A methionine lies exposed on a helix of interleukin-2, close to a leucine and otherwise surrounded largely by polar and charged side chains. It marks the middle of the site considered here, where a nanobody (VHH) meets the interleukin-2 of Aotus nigriceps. Every structure and every change in binding described below is computed, not measured.

Target sequence: APTSSSTKKTQLQLEHLLLDLQMLLNGINNYKNPKLTRMLTFKFYMPKKATELKHLQCLEEELKPLEEVLNLAQSKNFHLRDTRDIISNINVLVLELKGSETTFTCEYDDDTATIIEFLNGWITFCQSIISTLT

Starting binder: EVQLVESGGGVVQPGGSLRLSCAASGFTFSSYSMYWYRQAAGIERELIAAISSLGVTKYVDSVKGRFTISRDNSENTMYLQMNSLRAEDTGLYYCATLVKTASGYYEPYWGQGTLVTVSS

Here is the predicted structure of the unmutated complex.
Amino acid sequence: APTSSSTKKTQLQLEHLLLDLQMLLNGINNYKNPKLTRMLTFKFYMPKKATELKHLQCLEEELKPLEEVLNLAQSKNFHLRDTRDIISNINVLVLELKGSETTFTCEYDDDTATIIEFLNGWITFCQSIISTLT
Amino acid sequence: EVQLVESGGGVVQPGGSLRLSCAASGFTFSSYSMYWYRQAAGIERELIAAISSLGVTKYVDSVKGRFTISRDNSENTMYLQMNSLRAEDTGLYYCATLVKTASGYYEPYWGQGTLVTVSS
Repeated sequence: APTSSSTKKTQLQLEHLLLDLQMLLNGINNYKNPKLTRMLTFKFYMPKKATELKHLQCLEEELKPLEEVLNLAQSKNFHLRDTRDIISNINVLVLELKGSETTFTCEYDDDTATIIEFLNGWITFCQSIISTLT
Repeated sequence: EVQLVESGGGVVQPGGSLRLSCAASGFTFSSYSMYWYRQAAGIERELIAAISSLGVTKYVDSVKGRFTISRDNSENTMYLQMNSLRAEDTGLYYCATLVKTASGYYEPYWGQGTLVTVSS
């Protein structure tokens, strides 16, 4: 059935998104000098509610800030290999997963998050949605 | 008490093969993604392969077609089959994971590493 095939495709896309987010988090945790401390001062916004695929709009809107912070970590002595490619893959996956709806407006929590909290939040989101599909 | 223990490293000639193992304990292995990193002298650890809980794999370009990551959830073990080894594959190979702890956050855990030397 179309629903079963669509659900399997969505699950695979979420697994890829989850893996990409985890690769970024692992790369950041591999970074152990003052630049990690500097990265933690940057603020990210998390949605008030993230329970459905459409809420990935809120992740999409933060991808440019995410790339900018990760680019600051790119130095002669620190390298997140394939960071640019990973962000590009995340962007493609998010666009596909959130759907073609043009009317959703993301509502952000007043409290900001560090890059670690931000990535953890979206990893948790992916796992939560995957569990509902299986 | 998450523990990751790598094994299978050694000295091989170019073109040779090795199979690395990562024995995991202290968490529900089947629920988490697993990673192989390597560290050559003078550079930081780099991700080389990843495998999700459902078996989705990713590789960096330099190892595609030569390395195969796999997992056996019944044995709590991840593997890296390395074929057609080259001198530039020499390095310390680490397994890694992110486990959600009581804090509610995913925390990184690393093994001690196993040394792979490719030399004639």

Residues are numbered sequentially along each chain, with no antibody scheme. The methionine is target M23, and its helix also presents E15, H16, L19, D20, Q22, N26 and N29. In the starting model, the binder's CDR2 covers the E15 end, CDR1 and the framework lie across the middle, and CDR3 reaches both N29 and a second target helix around N120. Each trial mutates the incumbent, meaning the best design so far, and is judged against it.

## Trial 1: K58->F

In the K58->F variant, the binder's predicted hold on the target is weaker. In the incumbent, K58 of CDR2 lies against target H16, L19 and M23 and forms a salt bridge with D20. Phenylalanine offers a nonpolar surface but cannot pair with an aspartate, which may explain the loss. The variant has no dependable modelled pose, so its contacts cannot confirm this. K58 stays.

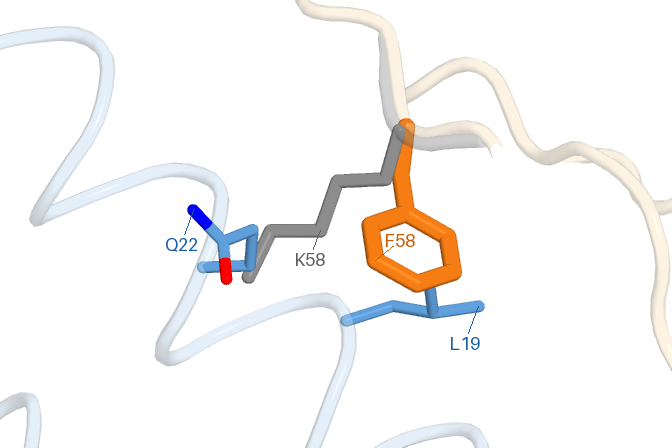
K58->F near target L19 and Q22, with the old binder laid onto the new pose, the old side chain in gray, the new one in orange and target residues in blue. These views use one predicted model apiece and draw its polar contacts as dashes; some don't hold up in repeat predictions, and the text doesn't count them.

## Trial 2: I51->Y

If the binder carries I51->Y, the prediction is that it probably binds less strongly. I51, also in CDR2, only grazes target L19, so there is little direct contact to lose. The larger tyrosine might disturb the loop's own packing, but the variant's placement is uncertain and the contacts give no explanation. The mutation is dropped.

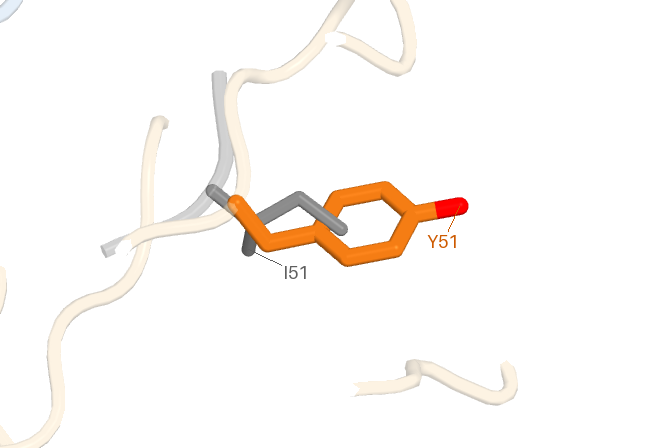
I51->Y, with no target residue near enough to be drawn.

## Trial 3: T97->L

T97->L probably pushes computed binding downward. T97 sits at the base of CDR3 and makes only glancing contact with target N26. With leucine, the complex cannot be modelled reliably. Replacing a small polar residue with a larger nonpolar one may unsettle the loop, though that is conjecture. T97 is retained.

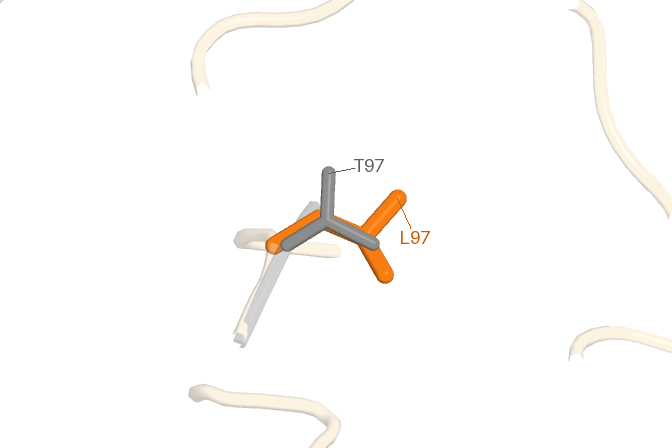
T97->L, with the old binder laid onto the new pose and no target residue within drawing range.

## Trial 4: S52->K

Under S52->K, the predicted affinity moves downward. The short serine in CDR2 forms a hydrogen bond with target E15. Lysine looks like a natural partner for a glutamate, yet the variant settles into no convincing pose. A likely reading is that the side chain is too long for a position this close to the helix. The starting design remains the incumbent.

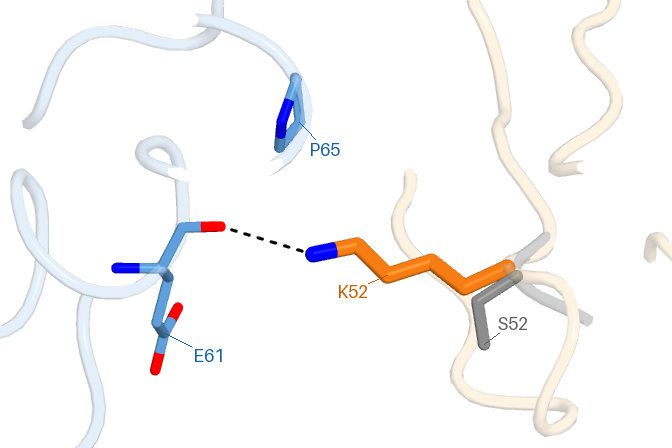
S52->K near target E61 and P65, with the old binder laid onto the new pose.

## Trial 5: S52->R

Once S52->R is in the sequence, affinity is expected to be lower. Arginine also removes the hydroxyl that bonds to target E15, and again no reliable pose emerges. Together with the lysine result, this suggests that a complementary charge does not make up for extra bulk here. S52 stays.

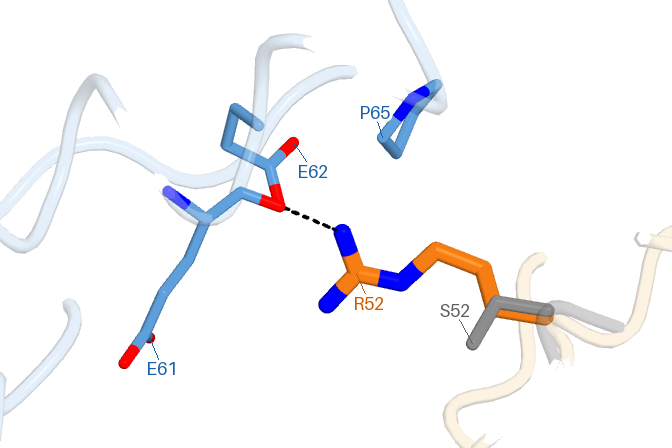
S52->R near target E61, E62 and P65, with the old binder laid onto the new pose.

## Trial 6: V56->H

The V56->H variant has a weaker modelled grip on the target. V56 of CDR2 rests against target H16, whereas the histidine variant cannot be placed with confidence. A flat, polar ring may be a poor substitute for a branched aliphatic group at this spot. The mutation is not kept.

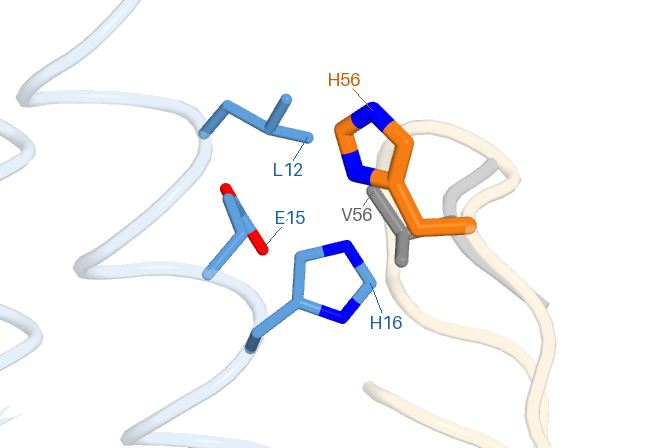
V56->H with target L12, E15 and H16.

## Trial 7: P108->S

With P108->S, the binder is predicted to bind far more strongly. P108, late in CDR3, leans on target N29 but has no hydrogen bond to offer. Serine forms hydrogen bonds with target N26 and N29, and its hydroxyl, able both to donate and to accept, suits asparagine amides. Those bonds plausibly drive the gain, perhaps helped by a less constrained backbone.

Elsewhere, contact with target L19 passes from binder A50 to S52, and binder Y106 loses its hydrogen bond to target Q127. This variant becomes the incumbent.

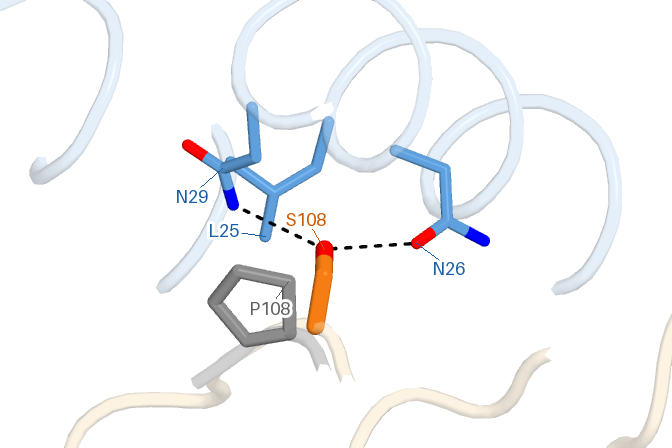
P108->S with target L25, N26 and N29.

## Trial 8: Y35->Q

Y35->Q pushes predicted binding upward. In the incumbent, this CDR1 tyrosine touches target Q22 and hydrogen-bonds to it. The slimmer, more flexible glutamine instead lies against target M23 and N26 and hydrogen-bonds to N26.

Its neighbours adjust too. Binder Y37 gains a hydrogen bond to the backbone of target G27, and binder A50 meets target L19 and M23. In exchange, binder S52 loses its bond to target E15, and binder L54 leaves target Q11. A closer fit at the centre of the site appears to outweigh these losses at its edge. Q35 is carried forward with S108.

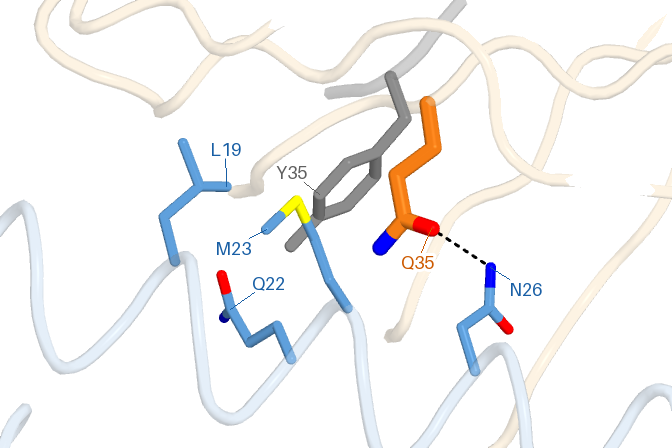
Y35->Q with target L19, Q22, M23 and N26.

## Trial 9: Y106->M

Under Y106->M, the computed affinity hardly moves. Y106 of CDR3 sits against target N120 and I123 and makes a backbone hydrogen bond to N120. Methionine gives up the packing but keeps that bond, while the binder's framework picks up contacts with target N77 and H79. Either the ring contributes little or the new contacts offset its loss. The incumbent keeps Y106.

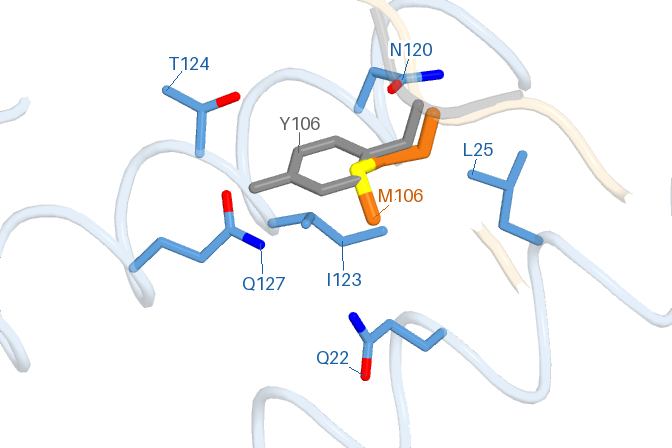
Y106->M with target residues including N120, I123, T124 and Q127.

## Trial 10: S108->H

Once S108->H is in the sequence, predicted affinity is far lower. The serine's hydrogen bonds to target N26 and N29 disappear, the pose shifts, and the histidine merely brushes target N120. Binder S33 also loses its bond to target Q22, and binder Q35 loses its packing against target M23 and its bond to N26. New contacts with target Q127 and K32 do not compensate. The ring seems too large for the space that serine fills, and the mutation is discarded.

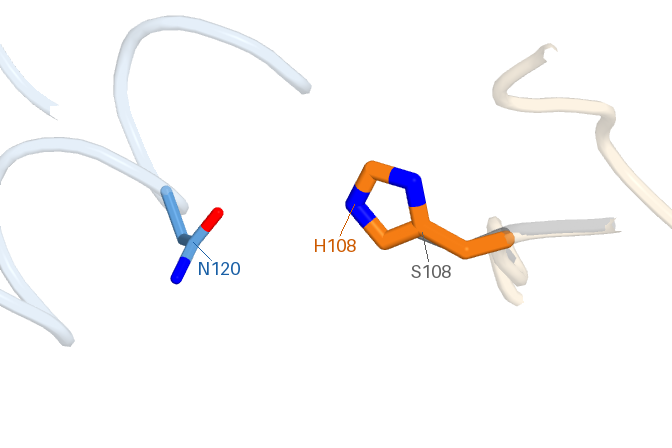
S108->H near target N120, with the old binder laid onto the new pose.

## Trial 11: S108->P

In the S108->P variant, the modelled hold on the target is weaker. The restored proline still touches target N29 but cannot reproduce the serine's hydrogen bonds. Bonds from binder Q35 to target N26 and from binder R45 to target N30 also go, although others appear, including one from the backbone of binder T97 to N26. Serine is thus favored over proline with either tyrosine or glutamine at binder position 35, possibly because it supports a wider polar network. S108 stays.

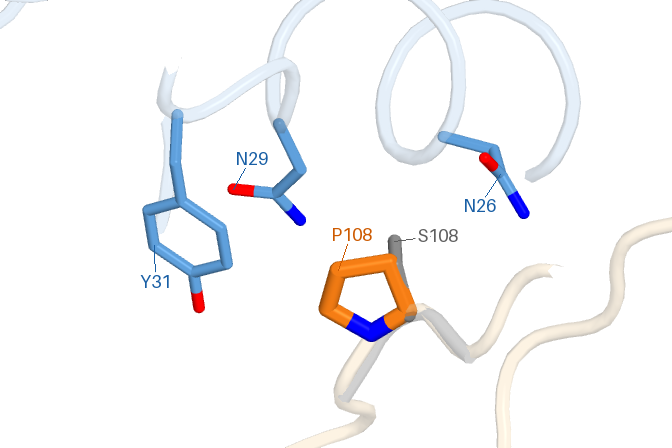
S108->P with target N26, N29 and Y31.

## Trial 12: Y105->L

If the binder carries Y105->L, it is expected to bind about as strongly. Y105 of CDR3 lies across target E117 and N120, while leucine reaches only N120. Binder E44 and E46 gain hydrogen bonds to target H79, and other framework contacts lapse, including the bond from binder Y37 to target G27. The aromatic ring looks dispensable, but replacing it brings no advantage, so the incumbent stands.

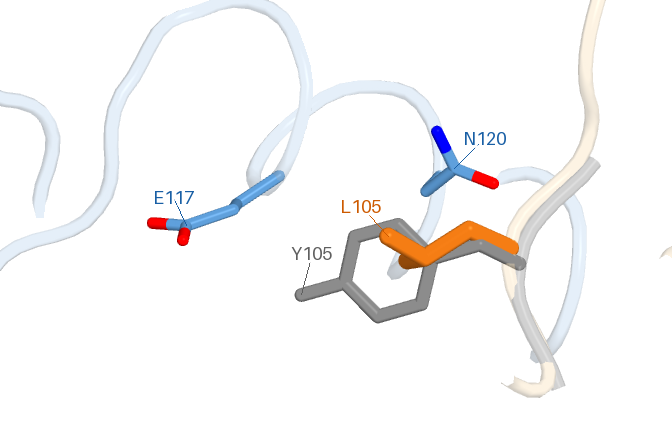
Y105->L with target E117 and N120.

## Trial 13: G104->V

G104->V leaves predicted binding essentially where it is. Neither glycine nor valine keeps a steady contact with the target from this CDR3 position. The binder's framework gains contacts with target N77 and N33 and loses others with D82 and N26, to no evident net effect. G104 is kept.

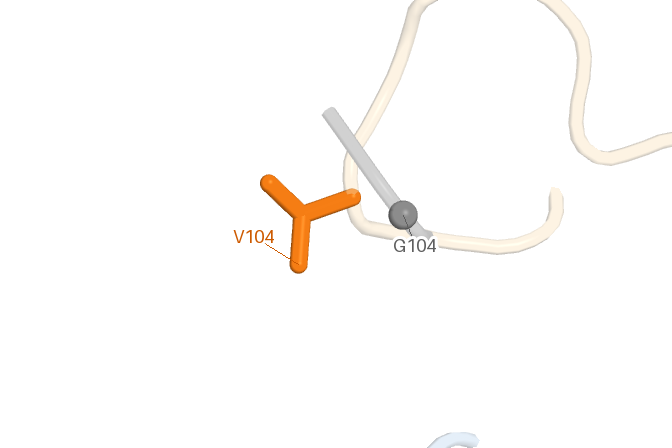
G104->V, with no target residue close enough to appear.

## Trial 14: V56->I

Under V56->I, the modelled affinity moves upward. Valine touches only target H16, whereas isoleucine, one carbon larger, spans L12, E15 and H16. Binder K58 gives up its own packing against H16. Set beside the histidine of trial 6, which was tried on an earlier incumbent, this suggests that extra size helps when the side chain stays branched and aliphatic. I56 joins Q35 and S108 in the incumbent.

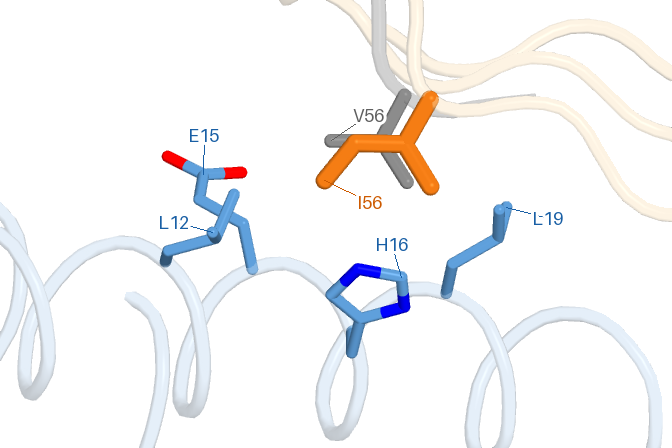
V56->I with target L12, E15, H16 and L19.

## Trial 15: Y105->N

With Y105->N in the sequence, computed affinity is about unchanged. The tyrosine's packing against target E117 and N120 shrinks to a faint contact between the asparagine and N120. Binder Y37 now meets target N30, and binder K58 trades a hydrogen bond with target H16 for packing against it. Since both leucine and asparagine are tolerated, this side chain probably carries little of the interface. The incumbent keeps Y105.

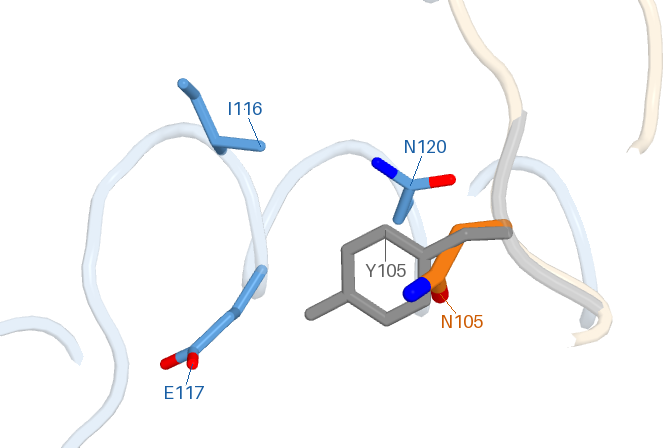
Y105->N with target I116, E117 and N120.

## Trial 16: S108->H

In the S108->H variant, now built on the incumbent containing I56, the predicted hold is far weaker. The hydroxyl that bonds to target N26 and N29 is gone, and this time no trustworthy pose is found. The result agrees with trial 10 and supports the inference that this position needs a side chain that is small as well as polar. S108 remains.

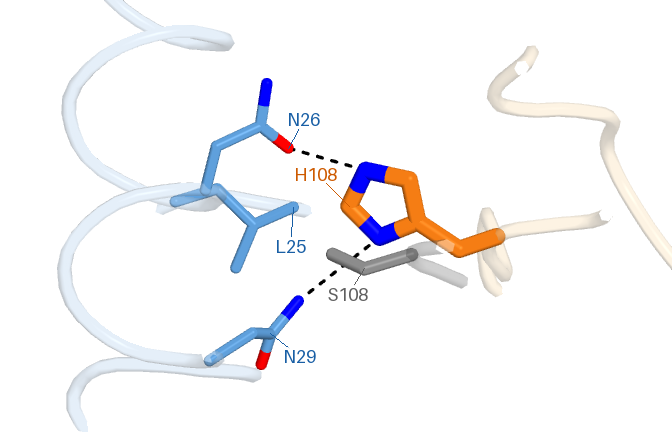
S108->H with target L25, N26 and N29.

## The resulting design and what the target wants

The best design overall carries Y35->Q/V56->I/P108->S. It is predicted to bind far better than the starting nanobody, and its interface is modelled with confidence.

Final binder: EVQLVESGGGVVQPGGSLRLSCAASGFTFSSYSMQWYRQAAGIERELIAAISSLGITKYVDSVKGRFTISRDNSENTMYLQMNSLRAEDTGLYYCATLVKTASGYYESYWGQGTLVTVSS

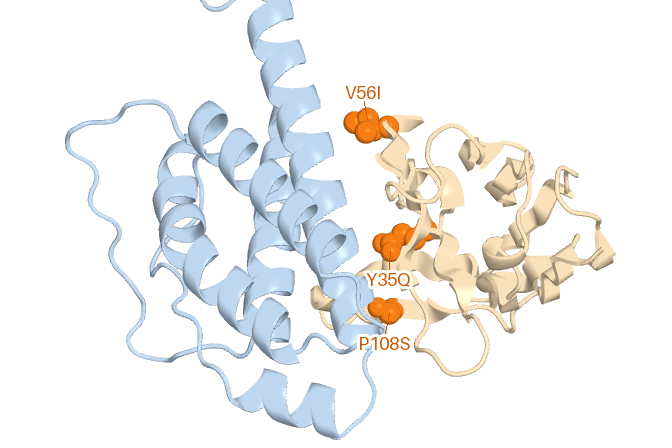
The whole final complex, with the target in pale blue, the binder in pale orange and the side chains of Y35->Q/V56->I/P108->S as orange spheres.

The predictions favor compact hydrogen-bonding partners for target N26 and N29: serine at binder position 108 above all, and glutamine at 35. Around them, binder S33, Y37 and R45 bond to target Q22, G27 and N30 respectively, binder L47 and A50 cover target M23, and binder L98 rests on target Q22, L25 and N26. These supporting positions are untested. At the other end of the helix, the predictions favor a branched aliphatic residue at binder 56, isoleucine over valine, along with the small serine at 52 and a lysine at 58 to pair with target D20.

The changes predicted to hurt are histidine or proline at binder 108, long cationic side chains at 52, histidine at 56 and phenylalanine at 58, and probably also tyrosine at 51 and leucine at 97. Binder positions 104 to 106 accept the substitutions tried without improving. In these models, the gains come from a close fit along the helix that carries target M23.